The target is the bacterial REDY-like protein HapK: MQTPPNLFILYTLKQGVSPQAFEDWVITTDQPAMRSLARVQSFRTYRAERLLMGEGAPGISYIEAFAIPDLEGFTAEDMAGETVQSIMGAFMGFADAPQFIVVSEIK

The starting binder is this nanobody, numbered sequentially along its chain: QVQLVESGGGLVQAGGSLRLSCAASGFIPGELTMAWYRQAPGKEREWVAAIELGINYTRYADSVKGRFTISRDNAKNTVYLQMNSLKPEDTAVYYCNVRVSGPGLRTKDYWGQGTQVTVSA

Modelled complex:
Amino acid sequence: MQTPPNLFILYTLKQGVSPQAFEDWVITTDQPAMRSLARVQSFRTYRAERLLMGEGAPGISYIEAFAIPDLEGFTAEDMAGETVQSIMGAFMGFADAPQFIVVSEIK
Amino acid sequence: QVQLVESGGGLVQAGGSLRLSCAASGFIPGELTMAWYRQAPGKEREWVAAIELGINYTRYADSVKGRFTISRDNAKNTVYLQMNSLKPEDTAVYYCNVRVSGPGLRTKDYWGQGTQVTVSA
Repeated sequence: MQTPPNLFILYTLKQGVSPQAFEDWVITTDQPAMRSLARVQSFRTYRAERLLMGEGAPGISYIEAFAIPDLEGFTAEDMAGETVQSIMGAFMGFADAPQFIVVSEIK
Repeated sequence: QVQLVESGGGLVQAGGSLRLSCAASGFIPGELTMAWYRQAPGKEREWVAAIELGINYTRYADSVKGRFTISRDNAKNTVYLQMNSLKPEDTAVYYCNVRVSGPGLRTKDYWGQGTQVTVSA
């Protein structure tokens, strides 16, 4: 029984960023650090490969999905912490125009 | 208080080299991006190269990749742009930019006054 994701992050990379360099950072640094936080129950990062239908490329390059049931606690405590501040700083060096979208599942 | 001091522009023949410097002072330690932009007469300002100081990551516009190198002198808080194999189309005013990330994903840009690079055929 998995907690469903409730925070999605959609973005492209800044001009000139190597996708390989970003994805290496995701695997070696971003995911281990964010997954170490007790409030983060799951964290997954997806590369947008292509549109299933239509022409052109997707309007975004990556999608991240977090399961953080206690978002209020995360915002008040974890986001002020060294781990999230360090990761956010590095993330903002790679990412262009990220949107942090809180969602609820429709059942 | 943020201060940017650019230097190193000038006139050079095609195929030549120049090195630009941007000394930054008054910045709060943290999430800094230092970048170079350029603007040719009658054209929009375009990004050239950047270094993400917190993760020591460099990136380049396609038009300069392989010819230009951005680098950092940590001791002097100075960023350089080494420009090799210069072409007449590299002629522009080059601007140093510093972007500082603040709370809540807010950013603030600071700009230098620009230095002229002219590449003669």

All structures and binding outcomes here are computed predictions, not measurements.

What does Thr33Ser + Tyr57Phe + Leu105Ile do to the starting nanobody? Thr33, in CDR1, grazes the target's Lys14. Tyr57, in CDR2, rests against the target's Val17, Ala21 and Phe94 and hydrogen-bonds to its Ser18 backbone, while Leu105, in CDR3, meets its Met92 and Phe100.

The variant is a much poorer predicted binder, so the starting design remains the current lead. No reliable bound arrangement emerges. Losing the tyrosine hydroxyl could matter, but this round cannot separate the replacements.

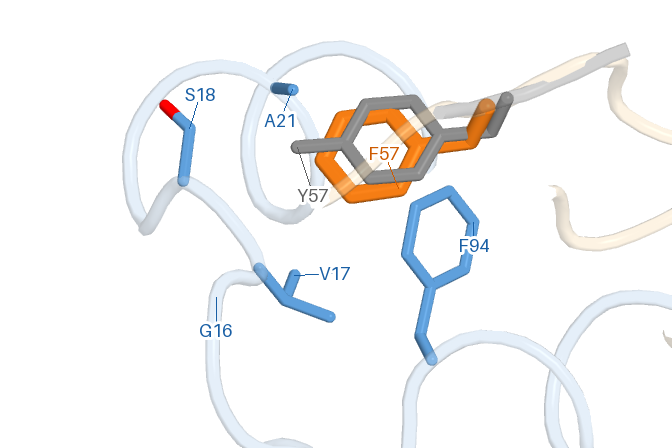
Tyr57Phe is overlaid on the earlier pose near the target's Val17, Ser18, Ala21 and Phe94, with the old side chain gray, the new one orange and target residues blue. These views use one predicted model apiece and draw its polar contacts as dashes; the discussion ignores those that don't recur across predictions.

How does Leu32Ile + Gly54Val + Arg99Glu fare? These positions lie in CDR1, CDR2 and CDR3 respectively, and none has a steady contact with HapK.

Predicted binding is far better, and this becomes the current lead. Val54 touches the target's Gly89 and the binder's Ile55 gains Gly93, although Tyr57 loses Ala21 and Phe94. Ile32 and Glu99 make no lasting contact. Valine plausibly covers helix surface that glycine leaves exposed, but the credit belongs to the set.

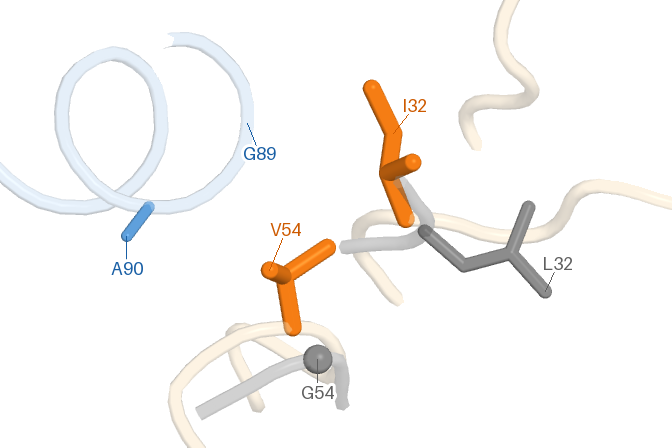
Gly54Val and Leu32Ile are shown with the target's Gly89 and Ala90.

What about Val54Ile + Ile55Leu + Tyr57His, all in CDR2? Val54 sits against the target's Gly89, and Ile55 against its Ala90, Gly93 and Phe94. Tyr57 touches its Val17 and bonds to the Ser18 backbone.

A much poorer predicted binder results, with no dependable docking, and the current lead stays. Reshaping the aliphatic side chains may spoil their fit against the helix, or histidine may be too short to reach Ser18.

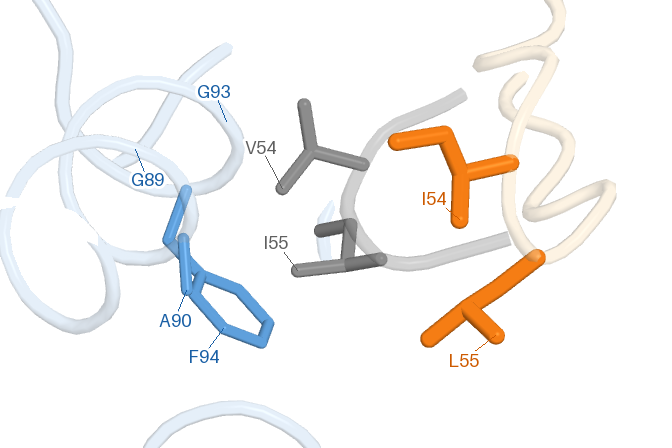
Val54Ile and Ile55Leu are overlaid on the earlier pose beside the target's Gly89, Ala90, Gly93 and Phe94.

Where does Tyr57Phe + Arg59Thr + Leu105Phe take the design? Tyr57 holds the target's Val17 and Ser18. Arg59, also in CDR2, lies along its Lys14 and Gly16 and hydrogen-bonds to the Gln15 backbone. In the current lead, Leu105 touches the target's Met88.

This is a far poorer predicted binder and is dropped. Its position on HapK is uncertain, perhaps because the side chains that bond to the target's loop backbone are replaced together.

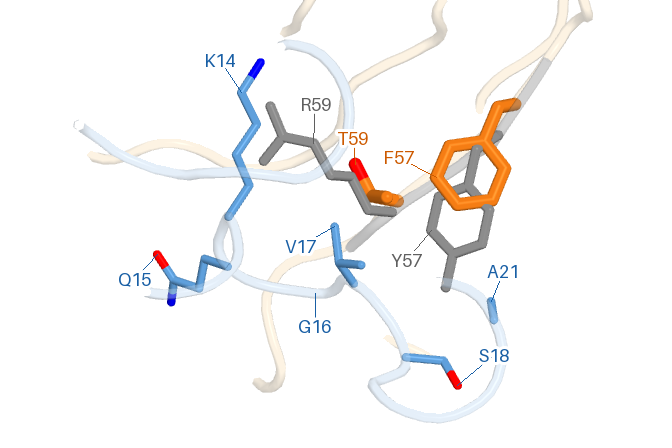
Tyr57Phe and Arg59Thr are overlaid on the earlier pose along the target's Lys14 to Ser18 and Ala21.

What happens with Thr33Asn alone? The CDR1 threonine only brushes the target's Lys14.

The variant is a poorer predicted binder and is not kept. Asn33 has no steady contact. The binder's Ile32 and Trp47 gain contacts, but Glu52 loses its salt bridge to the target's Lys14, and Ile55 loses Ala90 and Gly93. Threonine may therefore help position its neighbors despite touching so little itself.

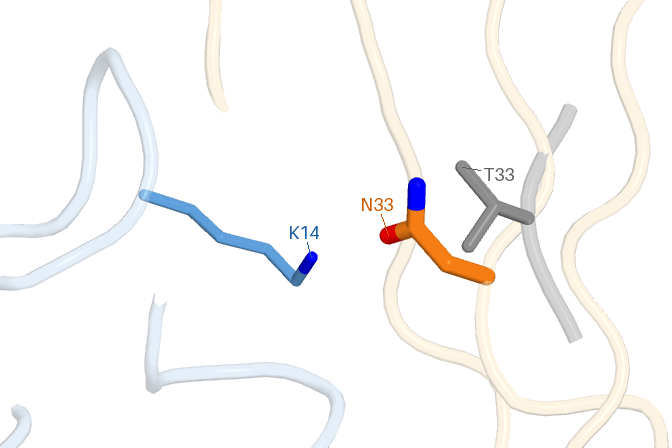
Thr33Asn is shown with the target's Lys14.

How does the nanobody respond to Ile55Leu + Tyr57Thr + Arg59His? Ile55 covers the target's helix at Ala90, Gly93 and Phe94, while Tyr57 and Arg59 bond to the loop backbone at Ser18 and Gln15.

Predicted binding is much poorer, leaving the current lead in place. The complex cannot be modelled with confidence. Threonine and histidine are shorter than the residues they replace and may not reach the loop.

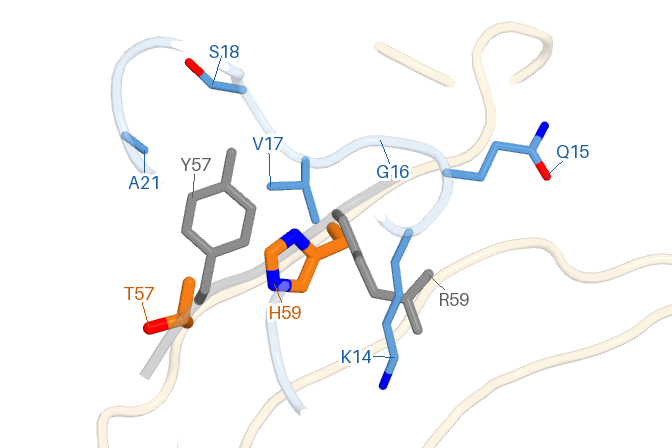
Arg59His and Tyr57Thr are overlaid on the earlier pose near the target's Lys14 to Ser18 and Ala21.

What does Tyr57Phe do by itself? Tyr57 leans on the target's Val17 and bonds to its Ser18 backbone, and this replacement removes only the hydroxyl.

That is enough to make a far poorer predicted binder, which is set aside. No convincing bound pose remains. Since the ring is preserved, the hydroxyl's hydrogen bond is probably an anchor, and its loss could account for the earlier rounds that replaced Tyr57.

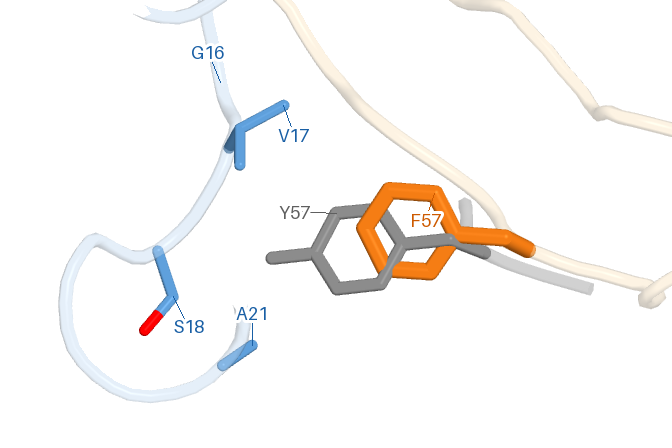
Tyr57Phe is overlaid on the earlier pose beside the target's Gly16, Val17, Ser18 and Ala21.

Does Ser101Leu make a difference? This small polar residue in CDR3 has no regular partner on HapK.

The variant is about as good a predicted binder as the current lead, which is retained. Leu101 reaches the target's Met88, and the binder's Ile32, Val54 and Arg59 gain contacts, while Ile55 loses Gly93. The contacts do not explain why the extra packing brings no clear gain.

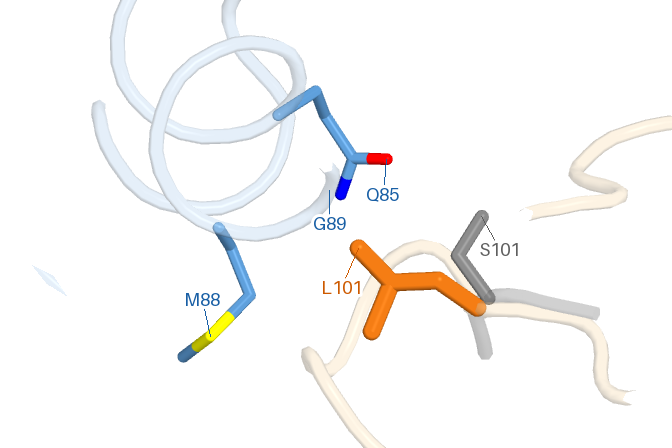
Ser101Leu is shown near the target's Gln85, Met88 and Gly89, with the old binder overlaid on the new pose.

What comes of Ile55Tyr + Tyr57Trp + Arg59Asn? Ile55 lies on the target's Ala90, Gly93 and Phe94, Tyr57 on its Val17 and Ser18, and Arg59 along its Lys14 to Gly16.

The combination is a much poorer predicted binder and goes no further. It finds no well-defined seat on HapK. Larger rings may crowd the surface, and tryptophan lacks the hydroxyl that position 57 seems to need.

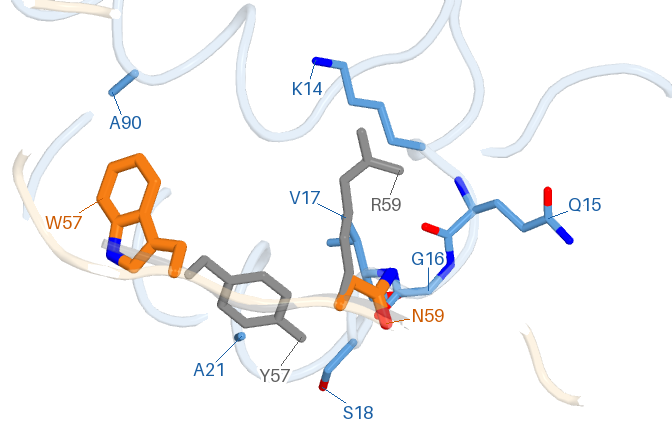
Tyr57Trp and Arg59Asn are overlaid on the earlier pose near the target's Lys14 to Ser18, Ala21 and Ala90.

And Arg59Tyr on its own? Arg59 touches the target's Gly16 and bonds to its Gln15 backbone, and its positive charge sits close to that of Lys14.

Predicted binding is far poorer, so arginine stays. The variant has no trustworthy pose. Arginine's long, flexible chain and hydrogen-bond donors probably suit this loop in a way a rigid ring cannot, outweighing any repulsion from the lysine.

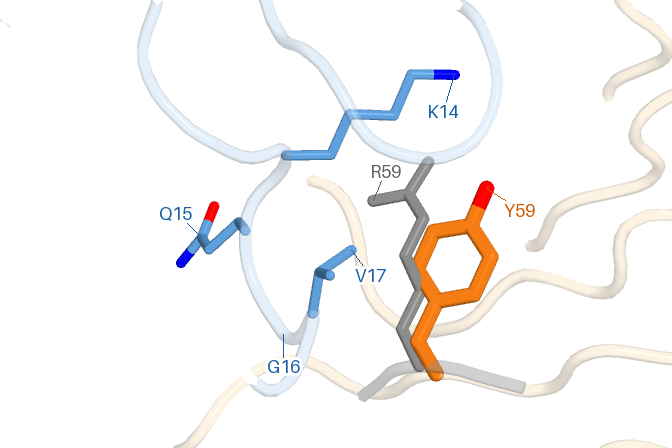
Arg59Tyr is overlaid on the earlier pose beside the target's Lys14, Gln15, Gly16 and Val17.

What follows from Glu52Asp? Glu52, in CDR2, touches the target's Gly93 and forms a salt bridge with its Lys14.

This too is a much poorer predicted binder, and it is discarded. Asp52 keeps Gly93 but loses Lys14, which now hydrogen-bonds to the binder's Thr33. One methylene shorter, aspartate may leave a negative charge in the interface without a partner.

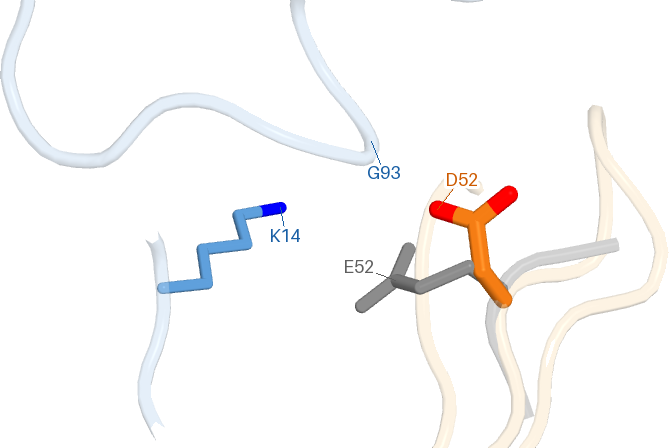
Glu52Asp is shown with the target's Lys14 and Gly93.

How does Thr33Leu + Arg59Glu + Leu105Ile turn out? Thr33 skims the target's Lys14, Arg59 follows the loop from Lys14 to Gly16, and Leu105 contacts Met88.

The current lead holds, as this is a far poorer predicted binder with no reliable placement. Glutamate might attract the lysine, but it cannot donate arginine's hydrogen bond to the Gln15 backbone. The other replacements may also contribute.

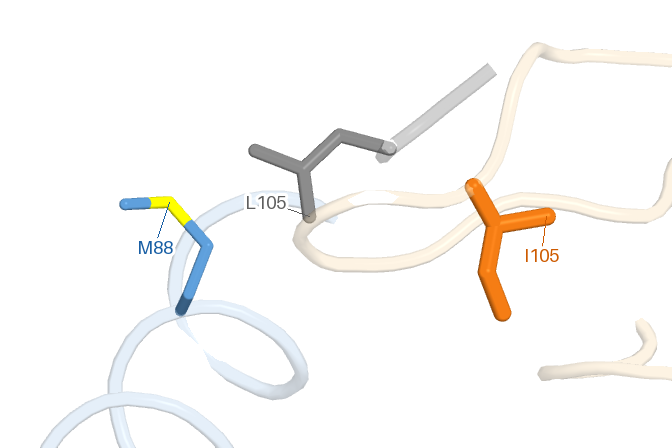
Leu105Ile is overlaid on the earlier pose beside the target's Met88.

What is the effect of Ile55Trp + Tyr57Ala + Arg59His? Ile55 supplies nonpolar contact with the target's Ala90, Gly93 and Phe94, while Tyr57 and Arg59 grip its loop at Ser18 and Gln15.

Again the variant is a much poorer predicted binder and is left behind. Its binding mode is unresolved. Alanine removes both ring and hydroxyl at position 57, which is probably sufficient whatever the other replacements do.

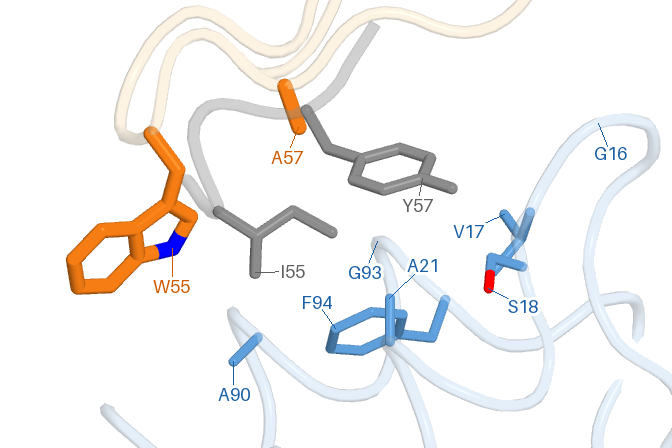
Ile55Trp and Tyr57Ala are overlaid on the earlier pose near the target's Val17, Ser18, Ala90, Gly93 and Phe94.

What does Glu52Asn + Ile55Val + Leu105Phe bring? Glu52 pairs with the target's Lys14 and touches Gly93, Ile55 spans Ala90, Gly93 and Phe94, and Leu105 meets Met88.

The result is a better predicted binder and becomes the current lead. Asn52 trades the salt bridge for a hydrogen bond to the target's Ala90 backbone. Val55 keeps only Phe94, but the binder's Val54 picks up Ala90, Ile32 gains Met92 and Tyr57 regains Ala21. Phe105 reaches the target's Met79, Met88 and Phe100.

An aromatic ring plausibly suits that greasy patch, and asparagine, unlike aspartate, has no charge to satisfy. No single replacement can be given the credit.

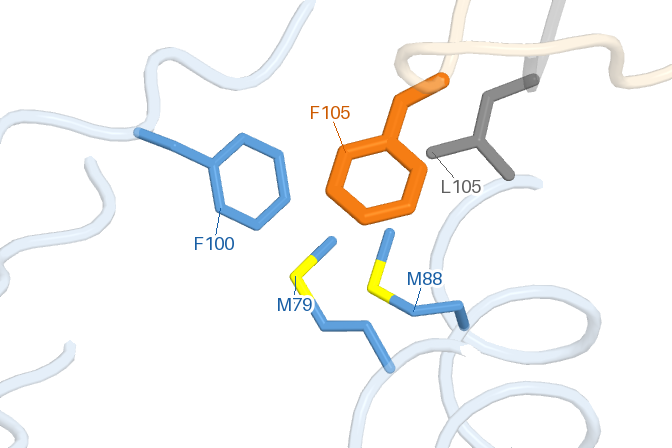
Leu105Phe is shown with the target's Met79, Met88 and Phe100.

Does Arg106Ser matter? This CDR3 arginine makes no persistent contact with HapK.

The variant is neither a better nor a poorer predicted binder to any clear degree, and the current lead keeps its arginine. Serine makes no steady contact either, suggesting that the position lies outside the interface.

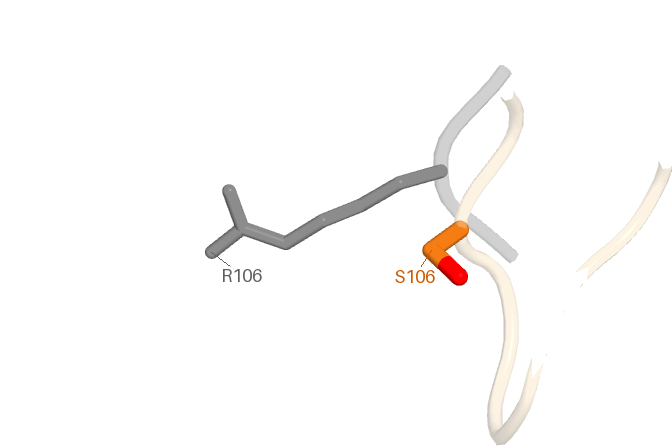
Arg106Ser is shown with no target residue near enough to draw.

How does Ser101Leu behave in the current lead? Ser101 still has no steady target contact, but its CDR3 neighbor at position 105 is now phenylalanine.

This time it gives a better predicted binder, which takes over as the current lead. Leu101 settles against the target's Met88, although a salt bridge that the previous lead made between its Glu99 and the target's Lys14 disappears. Leucine may now form a continuous nonpolar surface with Phe105, though any of the intervening replacements could explain the difference from the earlier attempt.

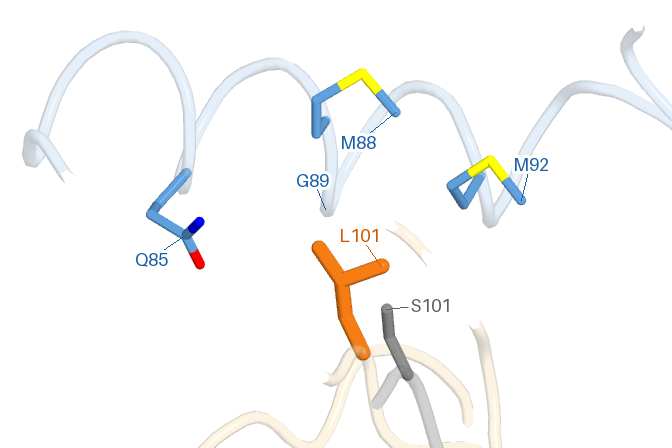
Ser101Leu is shown with the target's Gln85, Met88, Gly89 and Met92.

What about Leu101Gln? Leu101 rests on the target's Met88, and glutamine is similar in size but polar.

It makes a poorer predicted binder, so leucine stays. Gln101 still touches Met88 and adds a hydrogen bond to the target's Gly89 backbone. That bond probably fails to repay the cost of taking an amide out of water and placing it against methionine.

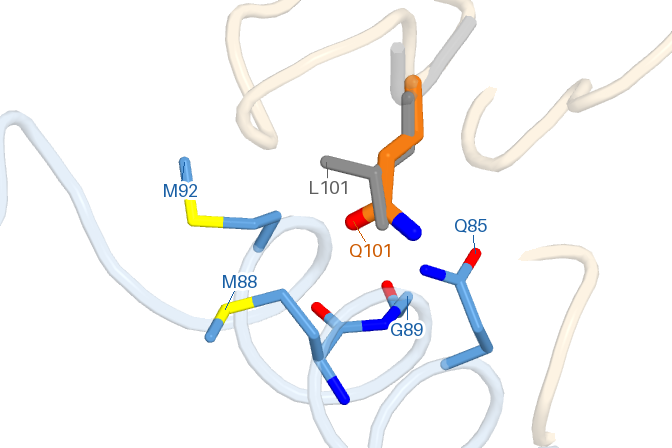
Leu101Gln is shown with the target's Gln85, Met88, Gly89 and Met92.

The best design overall carries Leu32Ile + Glu52Asn + Gly54Val + Ile55Val + Arg99Glu + Ser101Leu + Leu105Phe. It is a far better predicted binder than the start, with a confidently modelled interface: QVQLVESGGGLVQAGGSLRLSCAASGFIPGEITMAWYRQAPGKEREWVAAINLVVNYTRYADSVKGRFTISRDNAKNTVYLQMNSLKPEDTAVYYCNVEVLGPGFRTKDYWGQGTQVTVSA

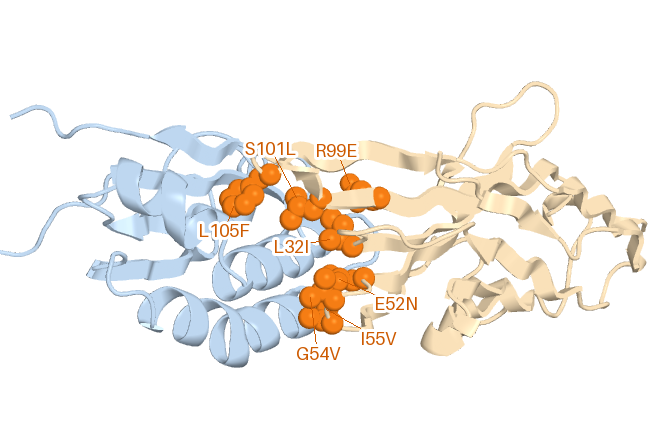
The whole final complex has the target in pale blue, the binder in pale orange and the changed side chains as orange spheres.

On HapK's loop from Lys14 to Ser18, the predictions favor long side chains that hydrogen-bond to the backbone: the binder's Tyr57 to Ser18 and Arg59 to Gln15. Every variant that replaces either is a far poorer predicted binder.

On the helical surface, they favor mostly nonpolar cover. The binder's compact Ile32, Val54 and Val55 lie over the target's Gly89, Ala90, Met92 and Phe94, with neutral Asn52 bonding to the Ala90 backbone. Its larger Leu101 and Phe105 meet around the target's Met88, and the ring extends to Met79 and Val84. Of these, only Leu101 shows its benefit in isolation.

The predictions argue against losing the hydroxyl at binder position 57, swapping Arg59 merely because a lysine is near, or placing aspartate at 52, asparagine at 33 or glutamine at 101.